Client: The target is Archease from Amycolatopsis, with this sequence: MGRSGQGPVLKQNARGARRVVHDADLRIEAWGPTREACLAEAVRALVESFVRARPTGVCAAWWFEAGGSTGGSVLVALLDGVVAMMRTRSRIPVTVEGVVVDGSMVGLRCQITDLGAVIPAGAIPKGVSRREVRCERTERGWRCAARIDV

The starting minibinder is: MRLLKKVKLEKTPRLLKVKRDLKKYGGKAAIAVTVNGKRLIVYVDLNKEEIEIFPSQGEEGVKVTKEEIEEIKEKILERLEKIAEVLKKEEQ

In silico complex, binder last:
């Protein structure tokens, strides 16, 4: 089977994200084969919306963890954590890997760099909308969406 | 987003074990917790043996009591122990 047409989906196509700008707000959509992969892609998409060029400097390992009663609440908690990291600690994730911790908790293993080491493409986000948040299972795995207040 | 409290963790054998176990993973974490219905984000720096407590989005104006701070410290240690278990298991 080739990669064209309706052939099997390859592993690297099983995850991804896209971003849509609307009225100075940003909508992020992401997907992945597992819940934690999908959440990790959403965080990557958030970071990529504010970085014009990839950093090549020194990175440090960080752990992010959140749980919640709904998939949407976990997504908001993780994205809020990243926004807070940028605004209060001048740090930004460069790599993000989702990890199952236990039951309702989801972790992100990250490599973090200094915000001053990146070339910004816009203002640091102000927050994450709780009203338009989704994180749900689909036929292809998992899909999530969130609106970022910029 | 405003800092609610910066708290030094007590240097106990429990803390020292977590610090040792997480050293090669950076010793830093951001953990979302809920205490008495208050949603918080807690930044952990094991190298400084400190935590910093912030309100999550939508919790502007929330405050934490001394009793809640002790509860947060205990929750954070429990989560760090679990994280250390998961990360060590993945190495095997």
């Amino acid at each position: 089977m080739g990669r064209s047409g309706q052939g099997p989906v390859l592993k690297q196509n099983a995850r991804g994200a896209r971003r849509v700008v609307h009225d100075a707000d940003l909508r992020i959509e992401a997907w992945g084969p597992t819940r934690e992969a999908c959440l990790a892609e959403a965080v990557r998409a958030l970071v990529e919306s504010f970085v014009r060029a990839r950093p090549t400097g020194v990175c440090a390992a960080w752990w992010f963890e959140a749980g919640g009663s709904t998939g949407g609440s976990v997504l908001v908690a993780l994205l809020d954590g990243v926004v807070a990291m940028m605004r209060t600690r001048s740090r930004i994730p460069v790599t993000v890997e989702g990890v199952v911790v236990d039951g309702s908790m989801v972790g992100l293993r990250c490599q973090i760099t200094d915000l001053g080491a990146v070339i910004p493409a816009g203002a640091i986000p102000k927050g994450v909308s709780r009203r338009e948040v989704r994180c749900e299972r689909t036929e292809r795995g998992w899909r999530c969406a969130a609106r970022i207040d910029v | 987003m405003r800092l609610l409290k910066k708290v030094k963790l007590e240097k106990t054998p429990r803390l020292l074990k977590v610090k040792r176990d997480l050293k090669k993973y950076g010793g830093k974490a951001a953990i979302a917790v809920t205490v008495n219905g208050k949603r918080l984000i807690v930044y952990v720096d094991l190298n400084k043996e400190e935590i910093e407590i912030f309100p999550s989005q939508g919790e502007e104006g929330v405050k934490v009591t001394k009793e809640e701070i002790e509860e947060i410290k205990e929750k954070i240690l429990e989560r760090l122990e679990k994280i250390a278990e998961v990360l060590k298991k993945e190495e095997q």

Consultant: All the structures and effects discussed here are computed predictions, assessed at the binding interface rather than measured.

Client: What does p.Lys82Met do in the binder's second helix?

Consultant: Computed binding is essentially unchanged. Lysine lies against the target's Asp102, while methionine rests on neighboring Val101. The trade appears even, and the template keeps Lys82.

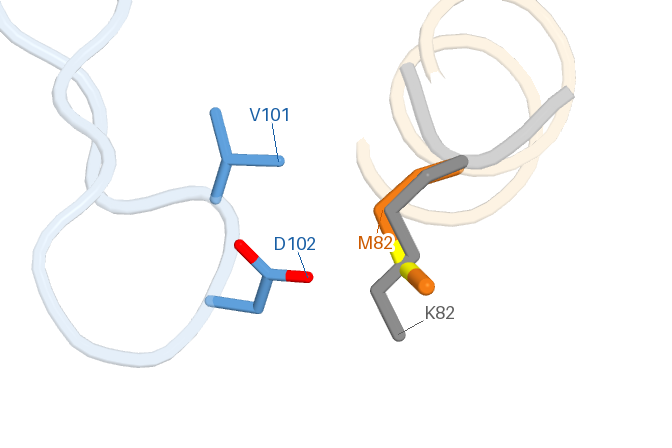
Binder substitution p.Lys82Met near target Val101 and Asp102, with the old side chain gray, the new one orange and target residues blue. Only one of the repeated predictions is pictured each time, with dashes for its possible hydrogen bonds; the text follows the consensus of the predictions, so the two can differ.

Client: And p.Glu90His, farther along that helix?

Consultant: The prediction stays level, so Glu90 remains. A salt bridge to target Arg109 gives way to contact with target Val99, suggesting that this bridge is replaceable.

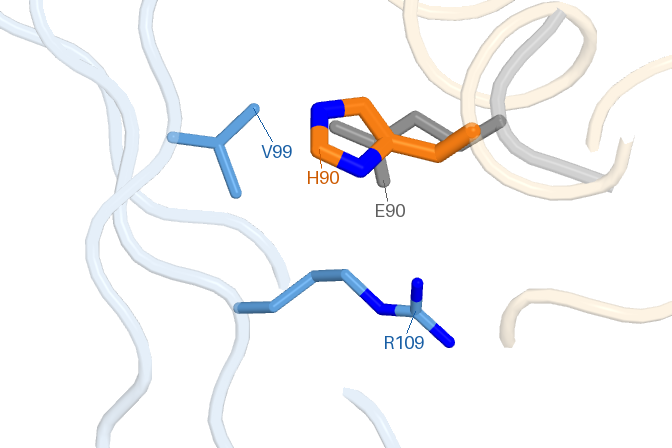
Binder substitution p.Glu90His with target Val99 and Arg109.

Client: What about p.Arg39Asn, in the third strand?

Consultant: It makes no real difference to the modelled interface and is not kept. Arginine sits near another positive charge, target Arg130. Asparagine removes that potential repulsion but finds no lasting partner.

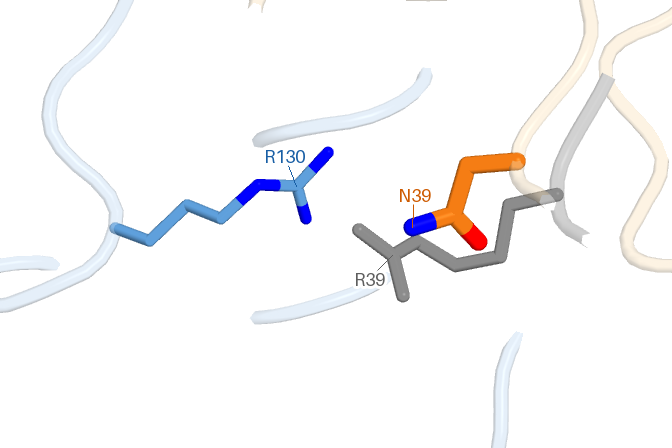
Binder substitution p.Arg39Asn with target Arg130.

Client: And p.Arg39Gln?

Consultant: This too is computed to be neutral. Glutamine only grazes target Arg130. Since neither uncharged replacement helps, the repulsion probably costs little, and Arg39 stays.

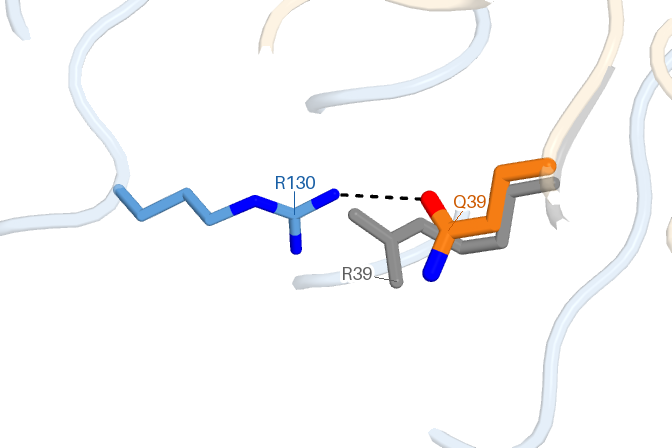
Binder substitution p.Arg39Gln with target Arg130.

Client: How does p.Tyr43Phe fare, on the same strand?

Consultant: The modelled interface improves, and this variant becomes the template. Tyrosine nestles against target Trp62, Met85 and Arg89, hydrogen bonding to the Met85 backbone. Phenylalanine loses that bond but keeps those neighbors and adds target Ala84, while binder Ile41 reaches target Asp80. A ring without a hydroxyl may settle better on this largely nonpolar patch.

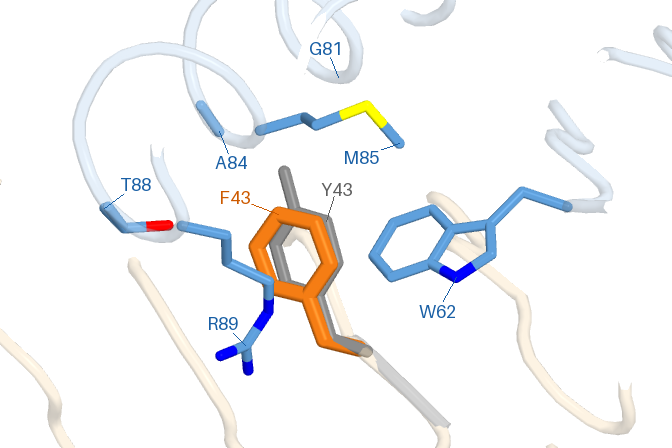
Binder substitution p.Tyr43Phe with target Trp62, Ala84, Met85 and Arg89.

Client: What happens with p.Lys28Val, in the second strand?

Consultant: Computed binding goes down, so Lys28 stays. Both residues contact target Trp62, but valine loses the backbone hydrogen bond to target Trp63. That bond helps pair the binder's strand with the target's, so looser pairing is a plausible cause.

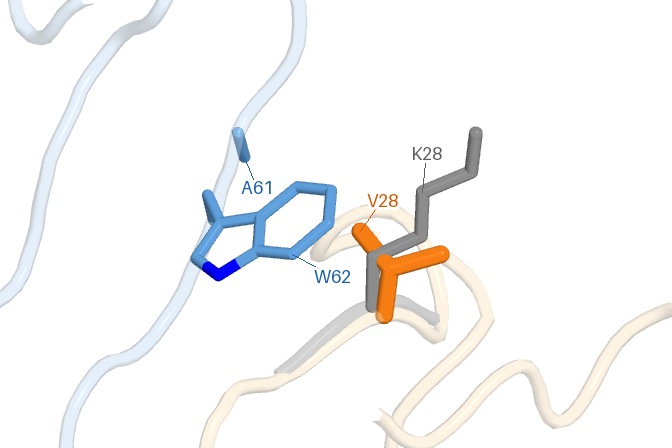
Binder substitution p.Lys28Val with target Ala61 and Trp62.

Client: What about p.Met1His, p.Ile83Arg and p.Leu87Glu together?

Consultant: They come out ahead in the prediction, and all enter the template. At the binder's N-terminus, methionine contacts target Ala84 and Thr88; histidine keeps Ala84 and hydrogen bonds to target Asp80. In the second helix, Arg83 retains isoleucine's contact with target Trp63, loses target Glu65 and sits near the like-charged target Arg109. Glu87 trades leucine's Trp63 contact for a salt bridge to that same Arg109.

Elsewhere, binder Tyr25 settles against target Ala61, Trp62 and Trp63, while binder Ile41 and Val86 lose contacts. The new polar pairings may help, but no single substitution can be credited.

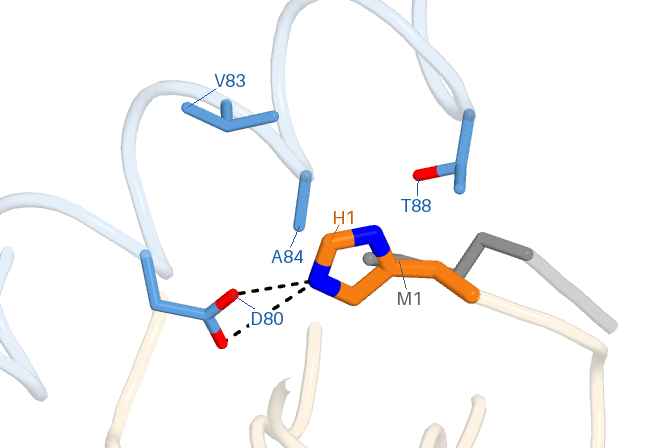
Binder substitution p.Met1His with target Asp80, Ala84 and Thr88.

Client: And the combination of p.His1Gln, p.Tyr25Ser and p.Ile69Leu?

Consultant: The modelled interface deteriorates sharply, and the variant is dropped. The binder sits in a different pose, with Gln1 and Ser25 holding none of the contacts of His1 and Tyr25. Position 69, in the second helix, has no steady partner before or after. The lost contacts could be either cause or consequence of the shift.

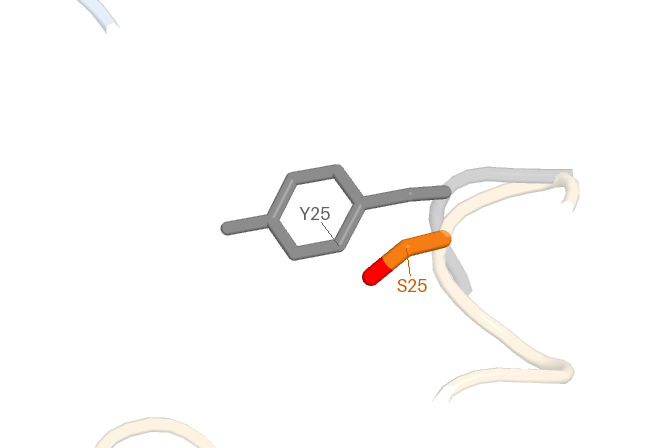
Binder substitution p.Tyr25Ser, with the old binder overlaid on the new pose and no target residue near enough to draw.

Client: What does p.Tyr25Val do alone?

Consultant: Computed binding holds steady, and Tyr25 stays. Valine gives up this loop's contacts with target Trp62 and Trp63 and only brushes Ala61. Binder Ile31 and Val86 gain contacts, while binder Lys82 loses a salt bridge to target Asp102. The aromatic ring seems dispensable, so its loss alone is unlikely to explain the previous variant.

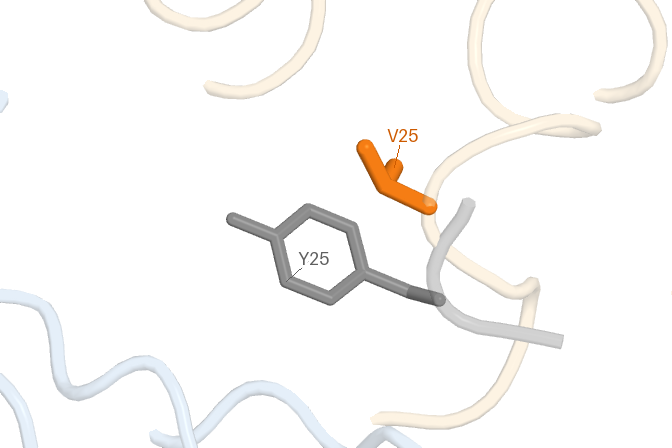
Binder substitution p.Tyr25Val, with the old binder overlaid on the new pose and no target residue near enough to draw.

Client: How about p.Gln57Glu, in another loop?

Consultant: The prediction is much the same, leaving Gln57 in place. Both residues bond through their backbone to target Asp80. Glutamate loses the contact with target Gly127 and the hydrogen bond to the Val128 backbone, and lies against target Asp80, Val128 and Arg130. With both an acid and a base nearby, its charge may bring no net benefit.

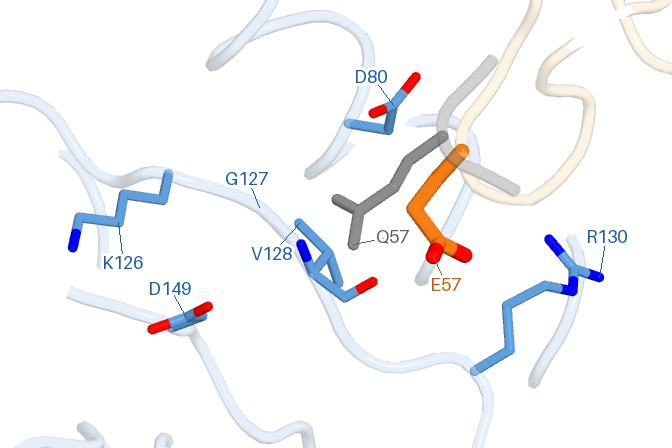
Binder substitution p.Gln57Glu with target Asp80, Gly127, Val128 and Arg130.

Client: What comes of p.Phe43Tyr, p.Gln57Asn and p.Glu90Ala?

Consultant: Together they are computed to be neutral and are not adopted. Tyr43 hydrogen bonds to target Thr88 and the Met85 backbone but loses Ala84. The shorter Asn57 only skims the target, and Ala90 cannot bridge to target Arg109. Binder His1 loses its contacts, while binder Ile31, Val86 and Glu87 gain some. These shifts may cancel, so phenylalanine's earlier advantage could be masked or depend on context.

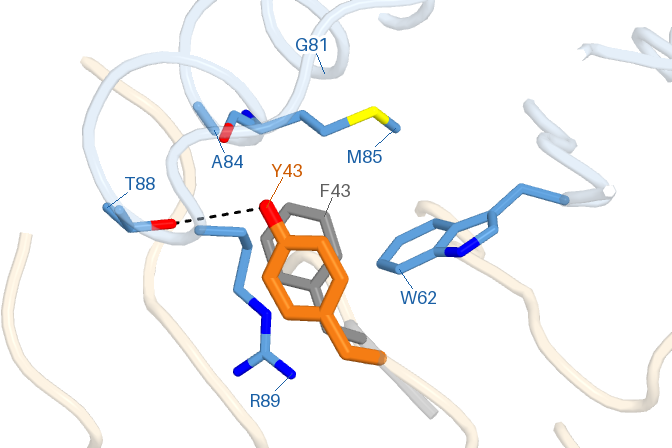
Binder substitution p.Phe43Tyr with target Trp62, Met85, Thr88 and Arg89.

Client: And p.Gly26Ile, in the loop before the second strand?

Consultant: It is computed to be unfavorable, so Gly26 remains. Glycine just reaches target Ala61; isoleucine has no lasting contact, and the pose changes. So faint a contact hardly explains this, but the loop may need glycine's flexibility or small size.

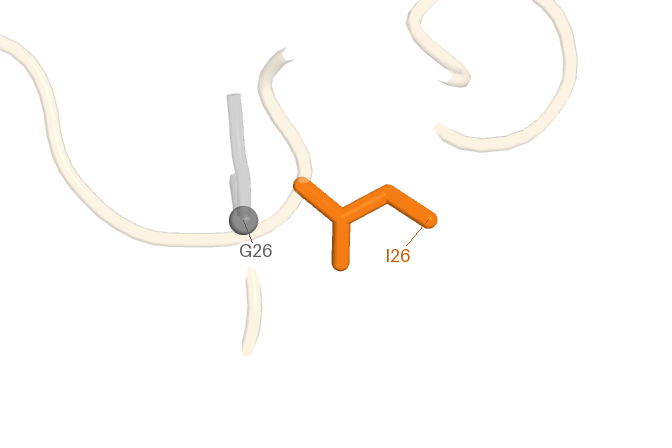
Binder substitution p.Gly26Ile, with the old binder overlaid on the new pose and no target residue near enough to draw.

Client: What does p.Ala30Thr do within that strand?

Consultant: Computed binding goes up, and Thr30 joins the template. Like alanine, it makes backbone hydrogen bonds with target Trp63 and Glu65 and touches Phe64. It adds a hydrogen bond to target Trp62 and contact with Gly81 on the target's helix. Threonine suits strands, and its hydroxyl and methyl probably fill this space better. Binder Ile31 and Ile41 also gain contacts, though binder His1 and Tyr25 lose some.

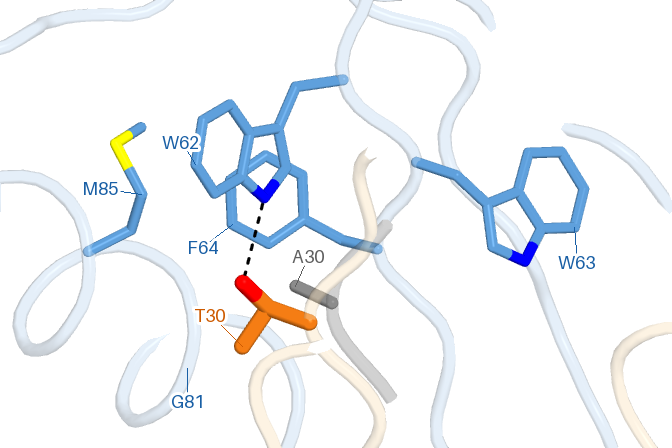
Binder substitution p.Ala30Thr with target Trp62, Trp63, Phe64 and Gly81.

Client: And next door, p.Ile31Val?

Consultant: The modelled interface is about as good as before, and Ile31 stays. Either side chain rests on target Glu65, so isoleucine's extra carbon seems unimportant, even though binder Ile41 loses touch with target Ala84.

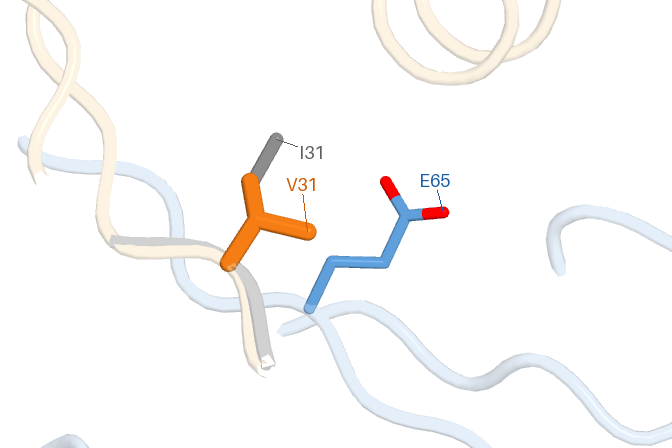
Binder substitution p.Ile31Val with target Glu65.

Client: What about p.Tyr25Phe, p.Arg79Phe and p.Glu87Ile?

Consultant: This variant comes out behind in the prediction and is set aside. Position 25 stays marginal. In the second helix, Phe79 still contacts target Glu65 and Met105 and adds Ala66, but loses arginine's salt bridges to Glu65 and Asp102. Ile87 exchanges the bridge to target Arg109 for contact with Trp63. Nonpolar contact seems a poor replacement for these charge pairs, although the individual effects cannot be separated.

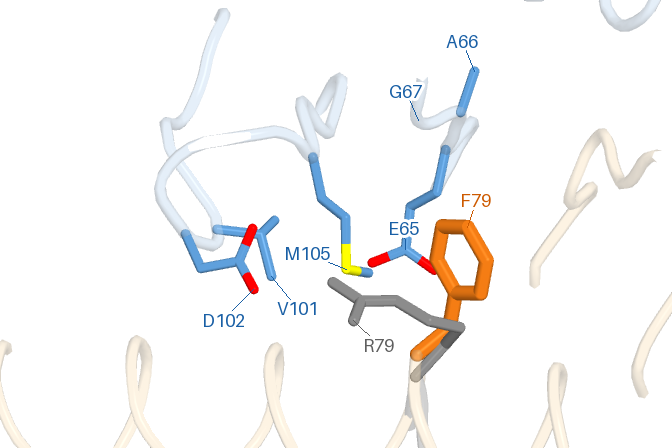
Binder substitution p.Arg79Phe with target Glu65, Ala66, Asp102 and Met105.

Client: How does p.Gln57Tyr compare?

Consultant: Computed binding hardly moves, so Gln57 is retained. Tyrosine keeps the backbone bond to target Asp80, spreads across target Lys126, Gly127 and Val128, and hydrogen bonds to target Asp149 instead of the Val128 backbone. Binder Ser56 and Glu59 gain polar contacts too. The contacts do not explain why this broader footprint brings no gain.

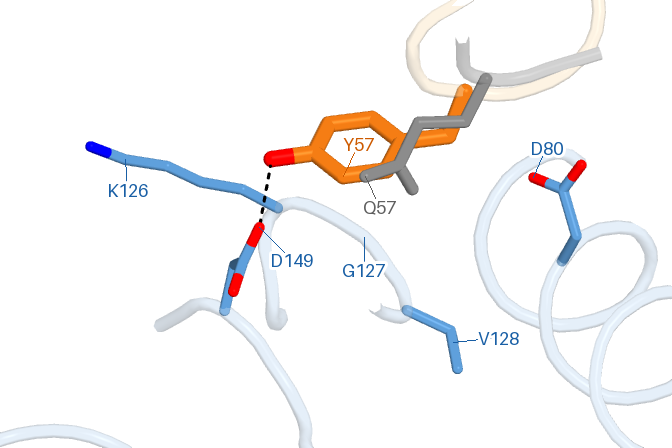
Binder substitution p.Gln57Tyr with target Lys126, Gly127, Val128 and Asp149.

Client: And p.Lys28Tyr, p.Ala32Asp and p.Glu87Arg?

Consultant: The combination is computed to be unfavorable, and the template stands. Tyr28 keeps the backbone bond to target Trp63 and the Trp62 contact, adding target Ala60. Asp32, on the same strand, keeps its backbone bond to target Glu65 but puts a charge against the nonpolar target Ala66 and Ala77. Arg87 turns the salt bridge with target Arg109 into a meeting of like charges. Binder Thr30 and Ile41 also lose target Gly81. Either new charge could contribute, but neither is tested alone.

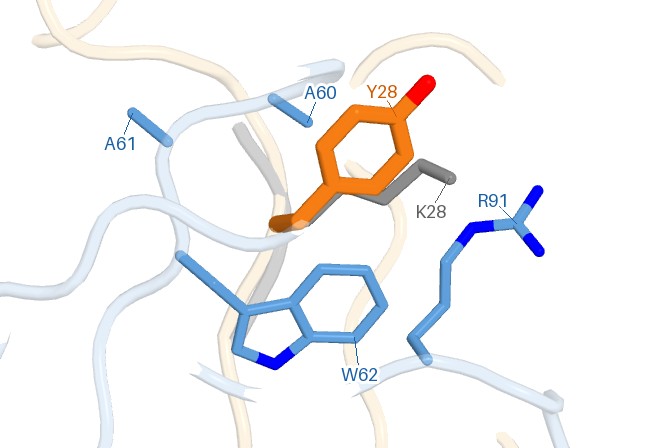
Binder substitution p.Lys28Tyr with target Ala60, Trp62 and Arg91.

Client: Which design is best overall?

Consultant: The template carrying p.Met1His, p.Ala30Thr, p.Tyr43Phe, p.Ile83Arg and p.Leu87Glu. It comes out far ahead of the start in the prediction, with a confidently modelled interface. Its sequence is: HRLLKKVKLEKTPRLLKVKRDLKKYGGKATIAVTVNGKRLIVFVDLNKEEIEIFPSQGEEGVKVTKEEIEEIKEKILERLEKRAEVEKKEEQ

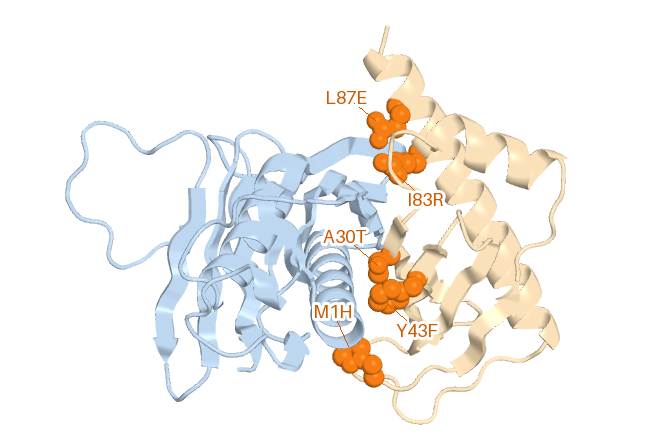
The final complex, with the target pale blue, the binder pale orange and side chains that differ from the start as orange spheres.

Client: So what does this target want from a binder?

Consultant: The predictions favor a strand, binder positions 28 to 32, paired through its backbone with target Trp63 and Glu65. Threonine at 30 adds a hydrogen bond to target Trp62, and isoleucine or valine serves at 31. Phenylalanine at 43, alongside Ile41, covers the target's helix around Ala84 and Met85, while binder Glu52 pairs with target Arg89.

Along the binder's second helix, the predictions favor complementary charges: arginine at 79 facing target Glu65 and Asp102, and glutamate at 87 facing target Arg109. That evidence comes from combined substitutions, as does the support for His1 and Arg83. Binder positions 25, 39, 57, 82 and 90 tolerate some change without predicted gain.

The models argue against valine at 28 and isoleucine in place of Gly26. More tentatively, they discourage aspartate at 32, arginine at 87, and trading the salt bridges at 79 and 87 for nonpolar contact.